Designing a minibinder against an Immunity 22 family protein

The target is an Immunity 22 family protein from Bacillales, or possibly one domain of it.

Target sequence: MRNAVAIWAGNFNTEEELMSYTEGSSGDGVTGGNFIDEAGIEGLDQDFMERHFAGSGEERRSLVTYLRHEYIEDSAFAEQLPADLEARLAPYNSVVLVYGNDSPYGPVNEMLLDNVVSNNIAASFPMILIARVEYESLGR

Starting binder sequence: QYEDYITASSTRVANGYRLVIRISRDGKRILVDLRKDSDTISFSVDYSDVKGLSRYEAFREIKELALEILESL

Predicted complex (target, then binder):
């Protein structure tokens, strides 16, 4: 099974602003838009998205540790993360991850496997793509 | 206790609940909250239940367990 994980970073004043922007049909205090529309990724399934708000430097370091955590000893996900991930995240307090795969039991966000995730970015988009990780798994 | 856990992730699930996942620093304890307005339903997932899964597979299994709990209400 081919996997892709796209990772965006940005700044939001509160966790609720991040949640509204990324869950919403419209943005309620950041840009007037929402993540899916402004990132330009049609058909994105939000049910396979992680949202993280780190209100302090310690919480940001904990987020880096979490992103490098693996449930399996042989997973290539953490090994494919940028070595300078903490430095890339330093300016930001918020992270969004989106999962994509070509699972034979039902693919998820399959567009992430073949596309540059930034094809149709709105000018008002408040986040940047800091990493796109590809790895193979057994397809369970 | 709570200071032993790294950051929470949040995602939508059924019936207006959000799934909040917290993982211990050693990665062996997983606490999950289902939050809707002021209501919180909490459960734990043993590492043995997600060991050997990829990151996506573990995330999916935790969501499926959460959906089963919500259906039992």
């Amino acid at each position: 099974m081919r996997n892709a994980v796209a990772i965006w970073a940005g700044n939001f004043n509160t966790e609720e602003e991040l949640m509204s922007y990324t869950e919403g049909s419209s943005g309620d205090g950041v840009t007037g838009g929402n993540f899916i529309d402004e990132a330009g990724i049609e058909g994105l399934d939000q049910d396979f998205m992680e949202r993280h708000f780190a209100g302090s430097g310690e919480e940001r370091r904990s987020l880096v540790t979490y992103l490098r955590h693996e449930y399996i000893e042989d997973s290539a996900f953490a090994e494919q993360l940028p070595a300078d991930l903490e430095a890339r995240l330093a300016p930001y307090n918020s992270v969004v991850l989106v999962y994509g795969n070509d699972s034979p039991y039902g693919p998820v966000n399959e567009m992430l496997l073949d596309n540059v995730v930034s094809n149709n970015i709105a000018a008002s988009f408040p986040m940047i793509l800091i990493a796109r990780v590809e790895y193979e798994s057994l397809g369970r | 206790q709570y200071e032993d856990y790294i950051t929470a992730s949040s995602t939508r699930v059924a019936n207006g609940y959000r799934l909040v996942i917290r993982i211990s620093r050693d990665g062996k304890r997983i606490l999950v909250d289902l939050r809707k307005d002021s209501d919180t339903i909490s459960f734990s997932v043993d590492y043995s239940d997600v060991k050997g899964l990829s990151r996506y597979e573990a995330f999916r299994e935790i969501k499926e367990l959460a959906l089963e709990i919500l259906e039992s209400l």

All structures here are computed models, and all binding outcomes are predictions drawn from them, not measurements.

The first mutant changes the starting binder, our initial reference, by Ala8Ser and Arg55His. Ala8 makes a backbone hydrogen bond to target His52, while helical Arg55 lies against target Tyr66, Phe77 and Tyr99 and hydrogen-bonds to both tyrosines. Under these mutations, predicted affinity goes down. No reliable pose emerges; histidine may lack arginine's reach, though either mutation could be responsible.

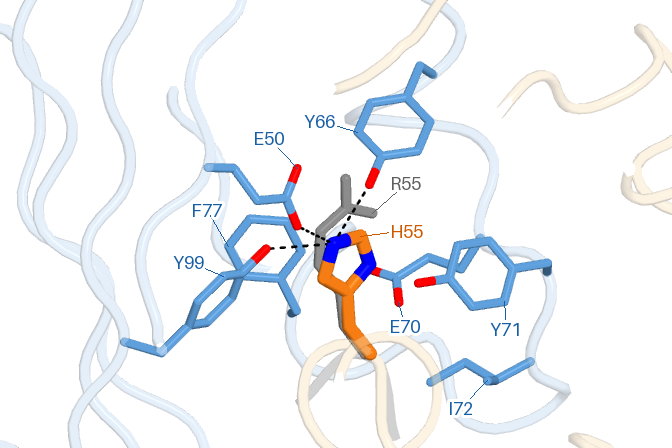
Arg55His near target Glu50, Tyr66, Phe77 and Tyr99, with the old side chain gray, the new one orange and target residues blue. In every panel, a dashed line is a polar contact in that particular model; a bond that most other predictions lack is treated as absent in the text.

Ser10Ala and Lys63Arg come next. Binder Ser10 touches target Met19 and pairs backbones with target Arg51, and Lys63 hydrogen-bonds to the backbone of target Asp47. Predicted binding improves, making this the reference. Ala10 keeps the pairing, while Arg63 adds packing and a salt bridge with Asp47, a plausible source of the gain.

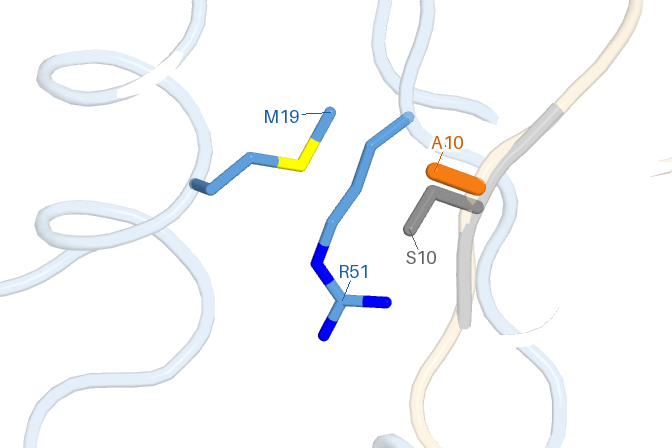
Ser10Ala beside target Met19 and Arg51.

Gly27Ala and Ser54Met alter binder loops, where Gly27 grazes target His69 and Ser54 rests on target Tyr135. The pair makes the binder bind far worse in the prediction. The model finds no convincing placement, perhaps because one of these loops needs a small residue.

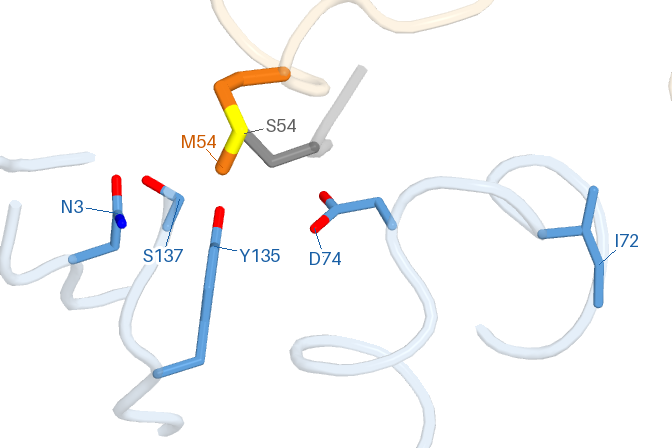
Ser54Met near target Asp74, Tyr135 and Ser137.

Val13Arg accompanies Arg55Phe. Binder Val13 only brushes target Asp47, whereas Arg55 now has a salt bridge to target Glu50 alongside its aromatic contacts. When you put both into the binder, predicted affinity falls sharply. The pose is uncertain. Phenylalanine could pack among rings, but it cannot supply arginine's charge or side-chain hydrogen bonds.

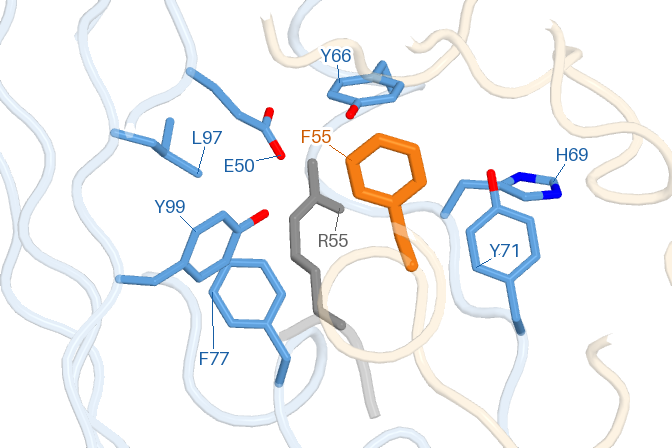
Arg55Phe laid onto the earlier design's pose, near target Glu50, Tyr66, Phe77 and Tyr99.

Gly27Ile, Arg55Ile and Tyr56Val replace the binder glycine near target His69, the same arginine, and a tyrosine packed against target Phe48, Tyr99, Asn101 and Val108. The trio is worth a look, because it greatly impairs predicted binding. No dependable complex results. Short, branched side chains probably cover less of this aromatic surface, and they are also less at home in a helix.

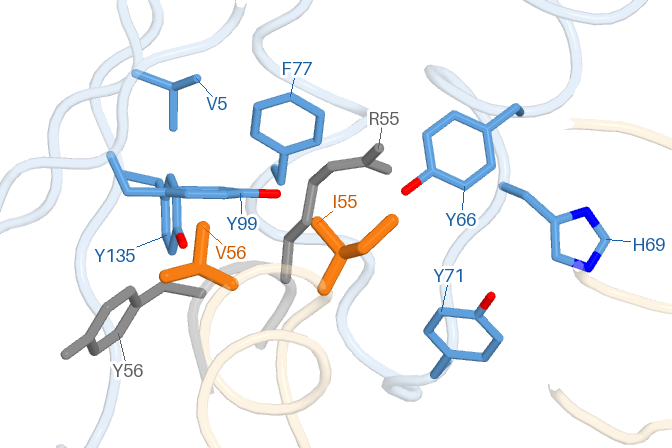
Arg55Ile and Tyr56Val laid onto the earlier design's pose, near target Tyr66, Phe77, Tyr99 and Tyr135.

Another mutant combines Arg12Gly, Gly52Thr and Glu57Pro. Binder Arg12 skims target Gln46, Asp47 and Arg51, Gly52 pairs backbones with target Tyr71, and Glu57 hydrogen-bonds to the backbone of target Arg140. Its predicted binding trails the reference by a wide margin. There is no trustworthy pose, and each mutation could disturb the backbone: glycine loosens strands, threonine restricts loops and proline can disrupt helices.

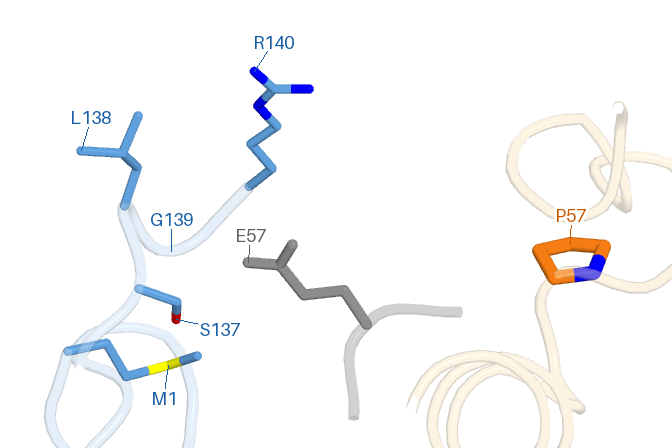
Glu57Pro laid onto the earlier design's pose, near target Ser137, Gly139 and Arg140.

Arg12Tyr and Glu57Trp put rings at the binder's light contact with target Asp47 and its hydrogen bond to target Arg140. Under this pair, computed affinity goes down. Tyr12 hardly reaches the target, and Trp57 packs on target Met1 and Arg140 without that bond. Binder Thr11 also loses its bond to target Met49, so the added packing may not repay the losses.

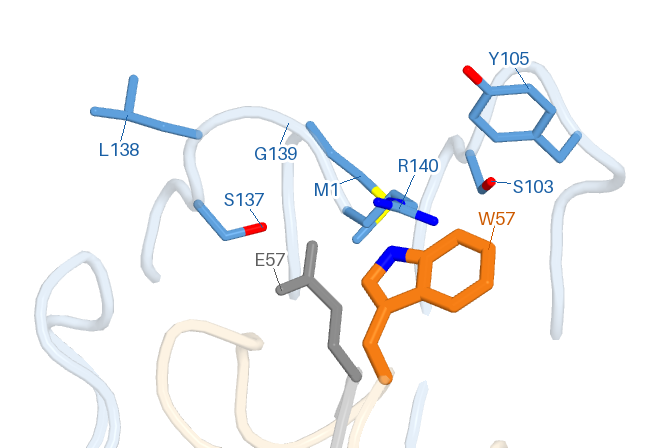
Glu57Trp near target Met1 and Arg140.

Glu57Leu and Phe59Leu both change the binder helix, where Glu57 meets target Arg140 and Phe59 packs against target Phe48, Glu50 and Tyr99. Predicted binding is much reduced. No reliable pose is available to apportion blame, although removing an acid beside an arginine could be costly.

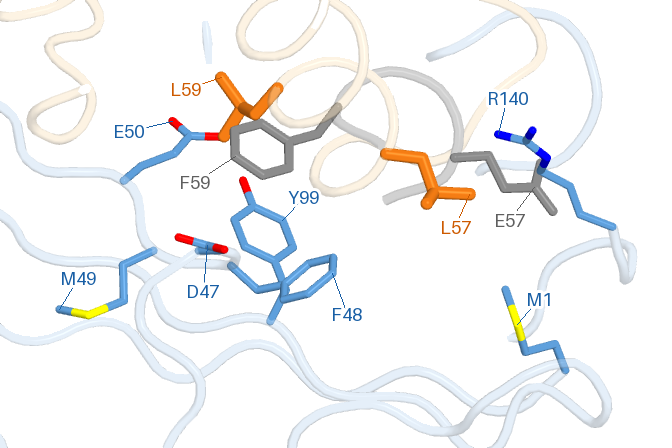
Phe59Leu and Glu57Leu near target Phe48, Glu50, Tyr99 and Arg140.

Ile6Glu and Ala8Phe sit in the binder's early loop. Ile6 lies against target Ser62, Thr65 and Tyr66, and Ala8 against that same tyrosine. These mutations make the binder bind worse in the model. Phe8 keeps the tyrosine contact and makes a backbone bond to target His52, but Glu6 barely reaches Ser62, suggesting that lost hydrophobic packing matters.

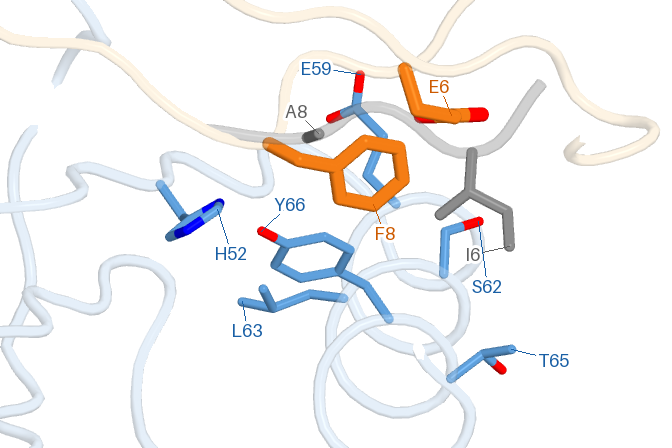
Ala8Phe and Ile6Glu near target His52, Ser62, Thr65 and Tyr66.

Tyr47Asn now joins Glu57Leu and Phe59Leu. Binder Tyr47 just touches target Tyr71, while Glu57 and Phe59 meet target Arg140 and the Phe48 patch, respectively. When you introduce all three, predicted affinity falls steeply. Again the placement is unresolved, and the leucine pair alone is enough to produce such a drop.

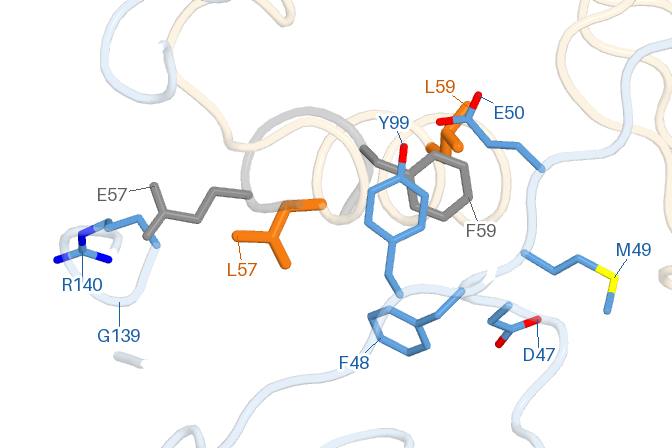
Phe59Leu and Glu57Leu near target Phe48, Tyr99 and Arg140.

Asp37Gly and Glu57Asp change a binder loop residue with no steady target contact and shorten the acid bonded to target Arg140. This pair doesn't appreciably move predicted binding, and the reference stays. Asp57 only grazes Arg140 and its neighbors, so glutamate's hydrogen bond appears dispensable, at least when the charge remains.

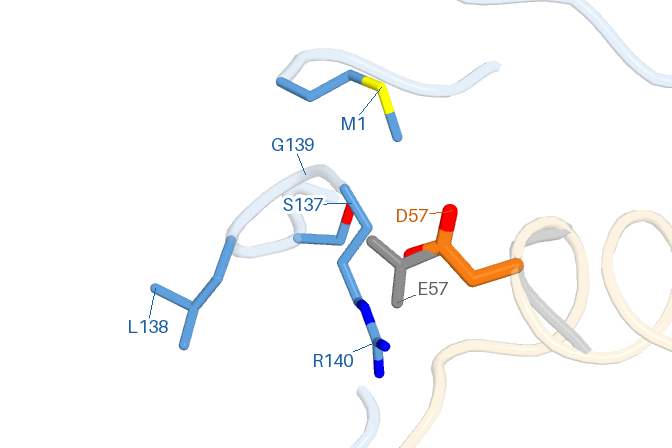
Glu57Asp near target Met1, Ser137, Gly139 and Arg140.

Arg12Val is then paired with Glu57Asp, replacing the binder arginine that skims target Asp47 and Arg51 and the glutamate at target Arg140. Predicted binding surpasses that of the reference, and both mutations carry forward. Val12 and Ala10 now pack on target Glu50, although the strand loses hydrogen bonds to target Met49 and Arg51. Since Asp57 came in a neutral mutant before, strand-favoring valine is the likelier contributor.

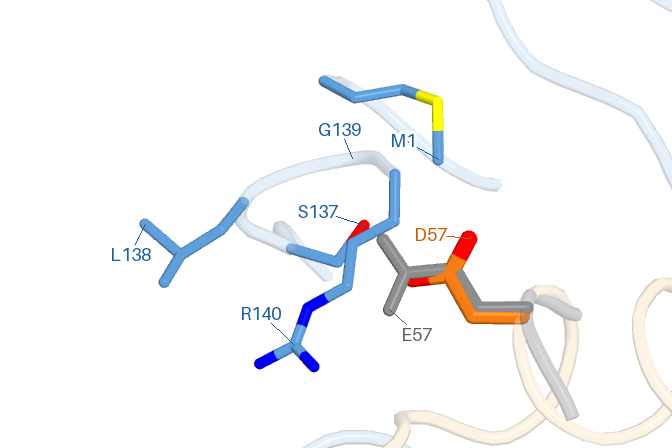
Glu57Asp near target Ser137, Gly139 and Arg140.

Val12Leu, Arg18Phe and Tyr47Leu follow. Binder Val12 rests on target Glu50, Arg18 forms salt bridges with target Glu16 and Glu23, and Tyr47 packs on target Tyr71. Under these mutations, predicted affinity goes far down. Leu12 shifts to Glu23, Leu47 stays on Tyr71, and Phe18 touches target Met19 and Glu23. Leaving those acids without their positive partner is a likely cost.

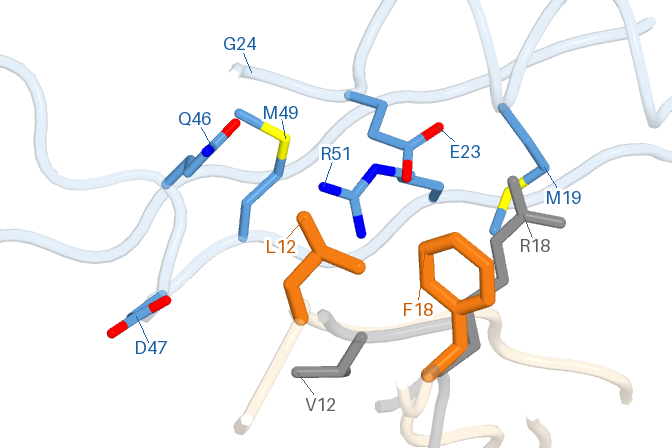
Arg18Phe and Val12Leu near target Met19, Glu23 and Arg51.

Ala10Ser comes with Arg55Tyr. Binder Ala10 packs on target Glu50 and Tyr66, while Arg55 pairs with Glu50 and bonds to the target backbone at Tyr66, Leu67 and His69. Predicted binding is greatly reduced. The model settles on no clear pose. Serine at position 10 was compatible with one earlier, so suspicion falls on losing the arginine.

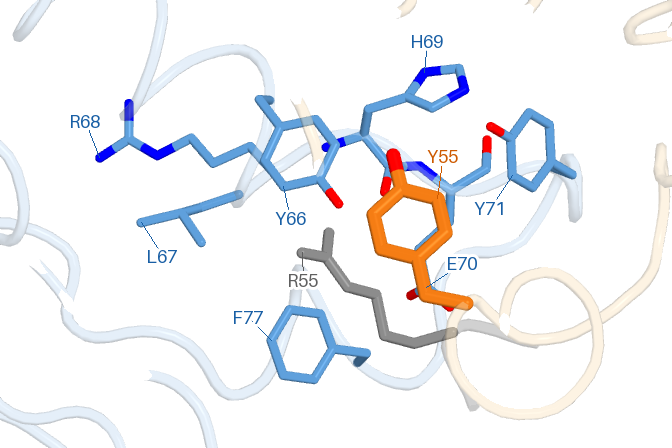
Arg55Tyr laid onto the earlier design's pose, near target Tyr66, Leu67, His69 and Phe77.

Ala8Ser, Ser9Lys and Thr11Ile alter the entry to the binder's first strand. Ala8 touches target Ser62 and Tyr66, Ser9 makes a backbone bond to target His52, and Thr11 touches target Met19 and now pairs with target Arg51. Together they make the binder bind better in the prediction, giving a new reference. Ser8 bonds to Ser62, Lys9 gains a salt bridge with target Glu15, and Ile11 packs on Glu15 and Met19 while keeping the pairing. Charge matching and hydrophobic coverage may both help.

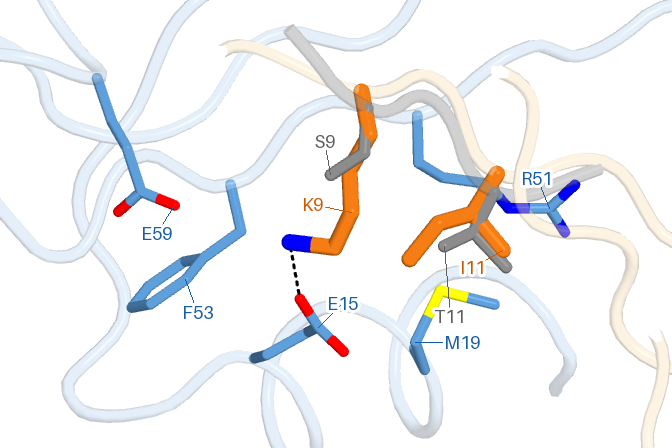
Thr11Ile and Ser9Lys near target Glu15, Met19 and Arg51.

Arg55His is tried with Arg60Tyr. Binder Arg55 pairs with target Glu50 and packs on target Tyr71, Ile72, Phe77 and Tyr99; Arg60 has no steady contact. When you put these in, predicted affinity falls markedly. His55 hydrogen-bonds to target His69 and Tyr99 but loses the salt bridge and the Phe77 contact, and Tyr60 scarcely touches target Phe48. Histidine again seems a poor substitute.

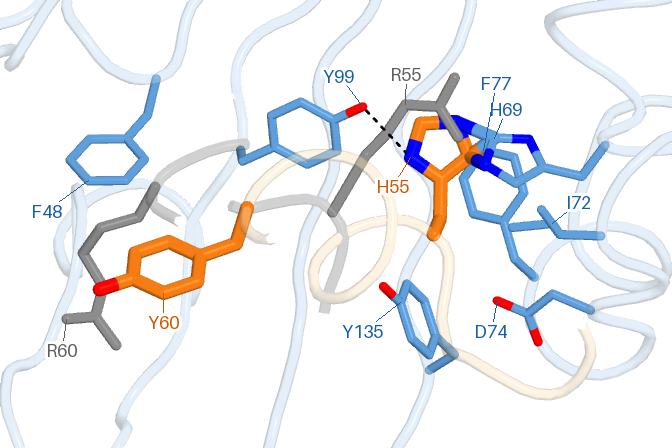
Arg55His and Arg60Tyr near target Phe48, His69, Phe77 and Tyr99.

Ile23Tyr and Phe59Leu replace a binder strand residue against target Tyr66 and Tyr71 and a helix residue against target Glu50 and Tyr99. This pair improves predicted binding and becomes the reference. Tyr23 packs on target Tyr66 and Ile72, Leu59 on target Phe48 and Tyr99, and binder Arg55 regains its bond to Tyr66's backbone. Leucine evidently fits here, which points to Glu57Leu in the earlier losses, though the surrounding sequence has also changed.

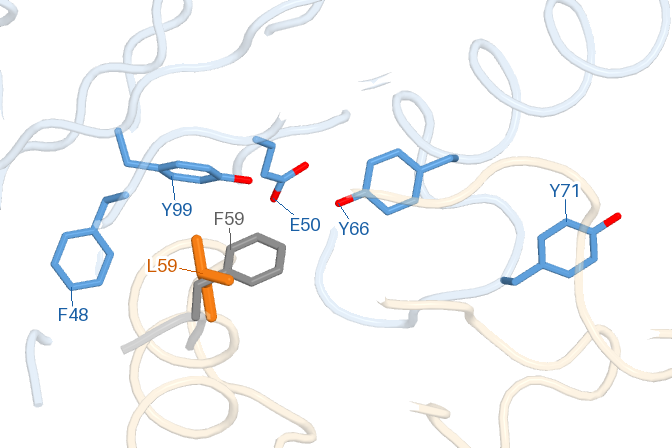
Phe59Leu near target Phe48, Glu50 and Tyr99.

This mutant is the best design overall, predicted to bind far better than the start, with a confidently modeled interface.

Final binder sequence: QYEDYITSKAIVVANGYRLVIRYSRDGKRILVDLRKDSDTISFSVDYSDVKGLSRYDALREIRELALEILESL

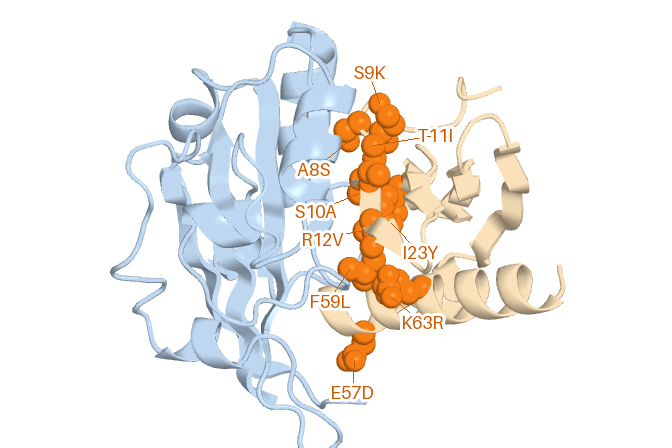
The final complex, with the target pale blue, the binder pale orange and side chains that differ from the start as orange spheres.

The predictions favor a binder helix covering the target's aromatic surface: Arg55 against target Tyr66, Phe77 and Tyr99, with Tyr56 and a hydrophobic residue at 59 against target Phe48 and Tyr99. Every mutant replacing Arg55 fares worse, although each carries other mutations too. Nearby, they favor Tyr23 on target Tyr66 and Ile72, and an acid at 57 beside target Arg140.

They also favor a binder strand paired with target Arg51, with Ile11 on target Met19, compact Ala10 and Val12 on target Glu50, and Ser8 just before it bonding to target Ser62. Positive side chains suit the target's acids: Lys9 for Glu15, Arg18 for Glu16 and Glu23, and Arg63 for Asp47. The changes to avoid, judging from combined mutations, are removing Arg18 or Arg55, shrinking Tyr56, placing an acid at 6, enlarging Gly27, Gly52 or Ser54, and putting proline or a bulky hydrophobic residue at 57.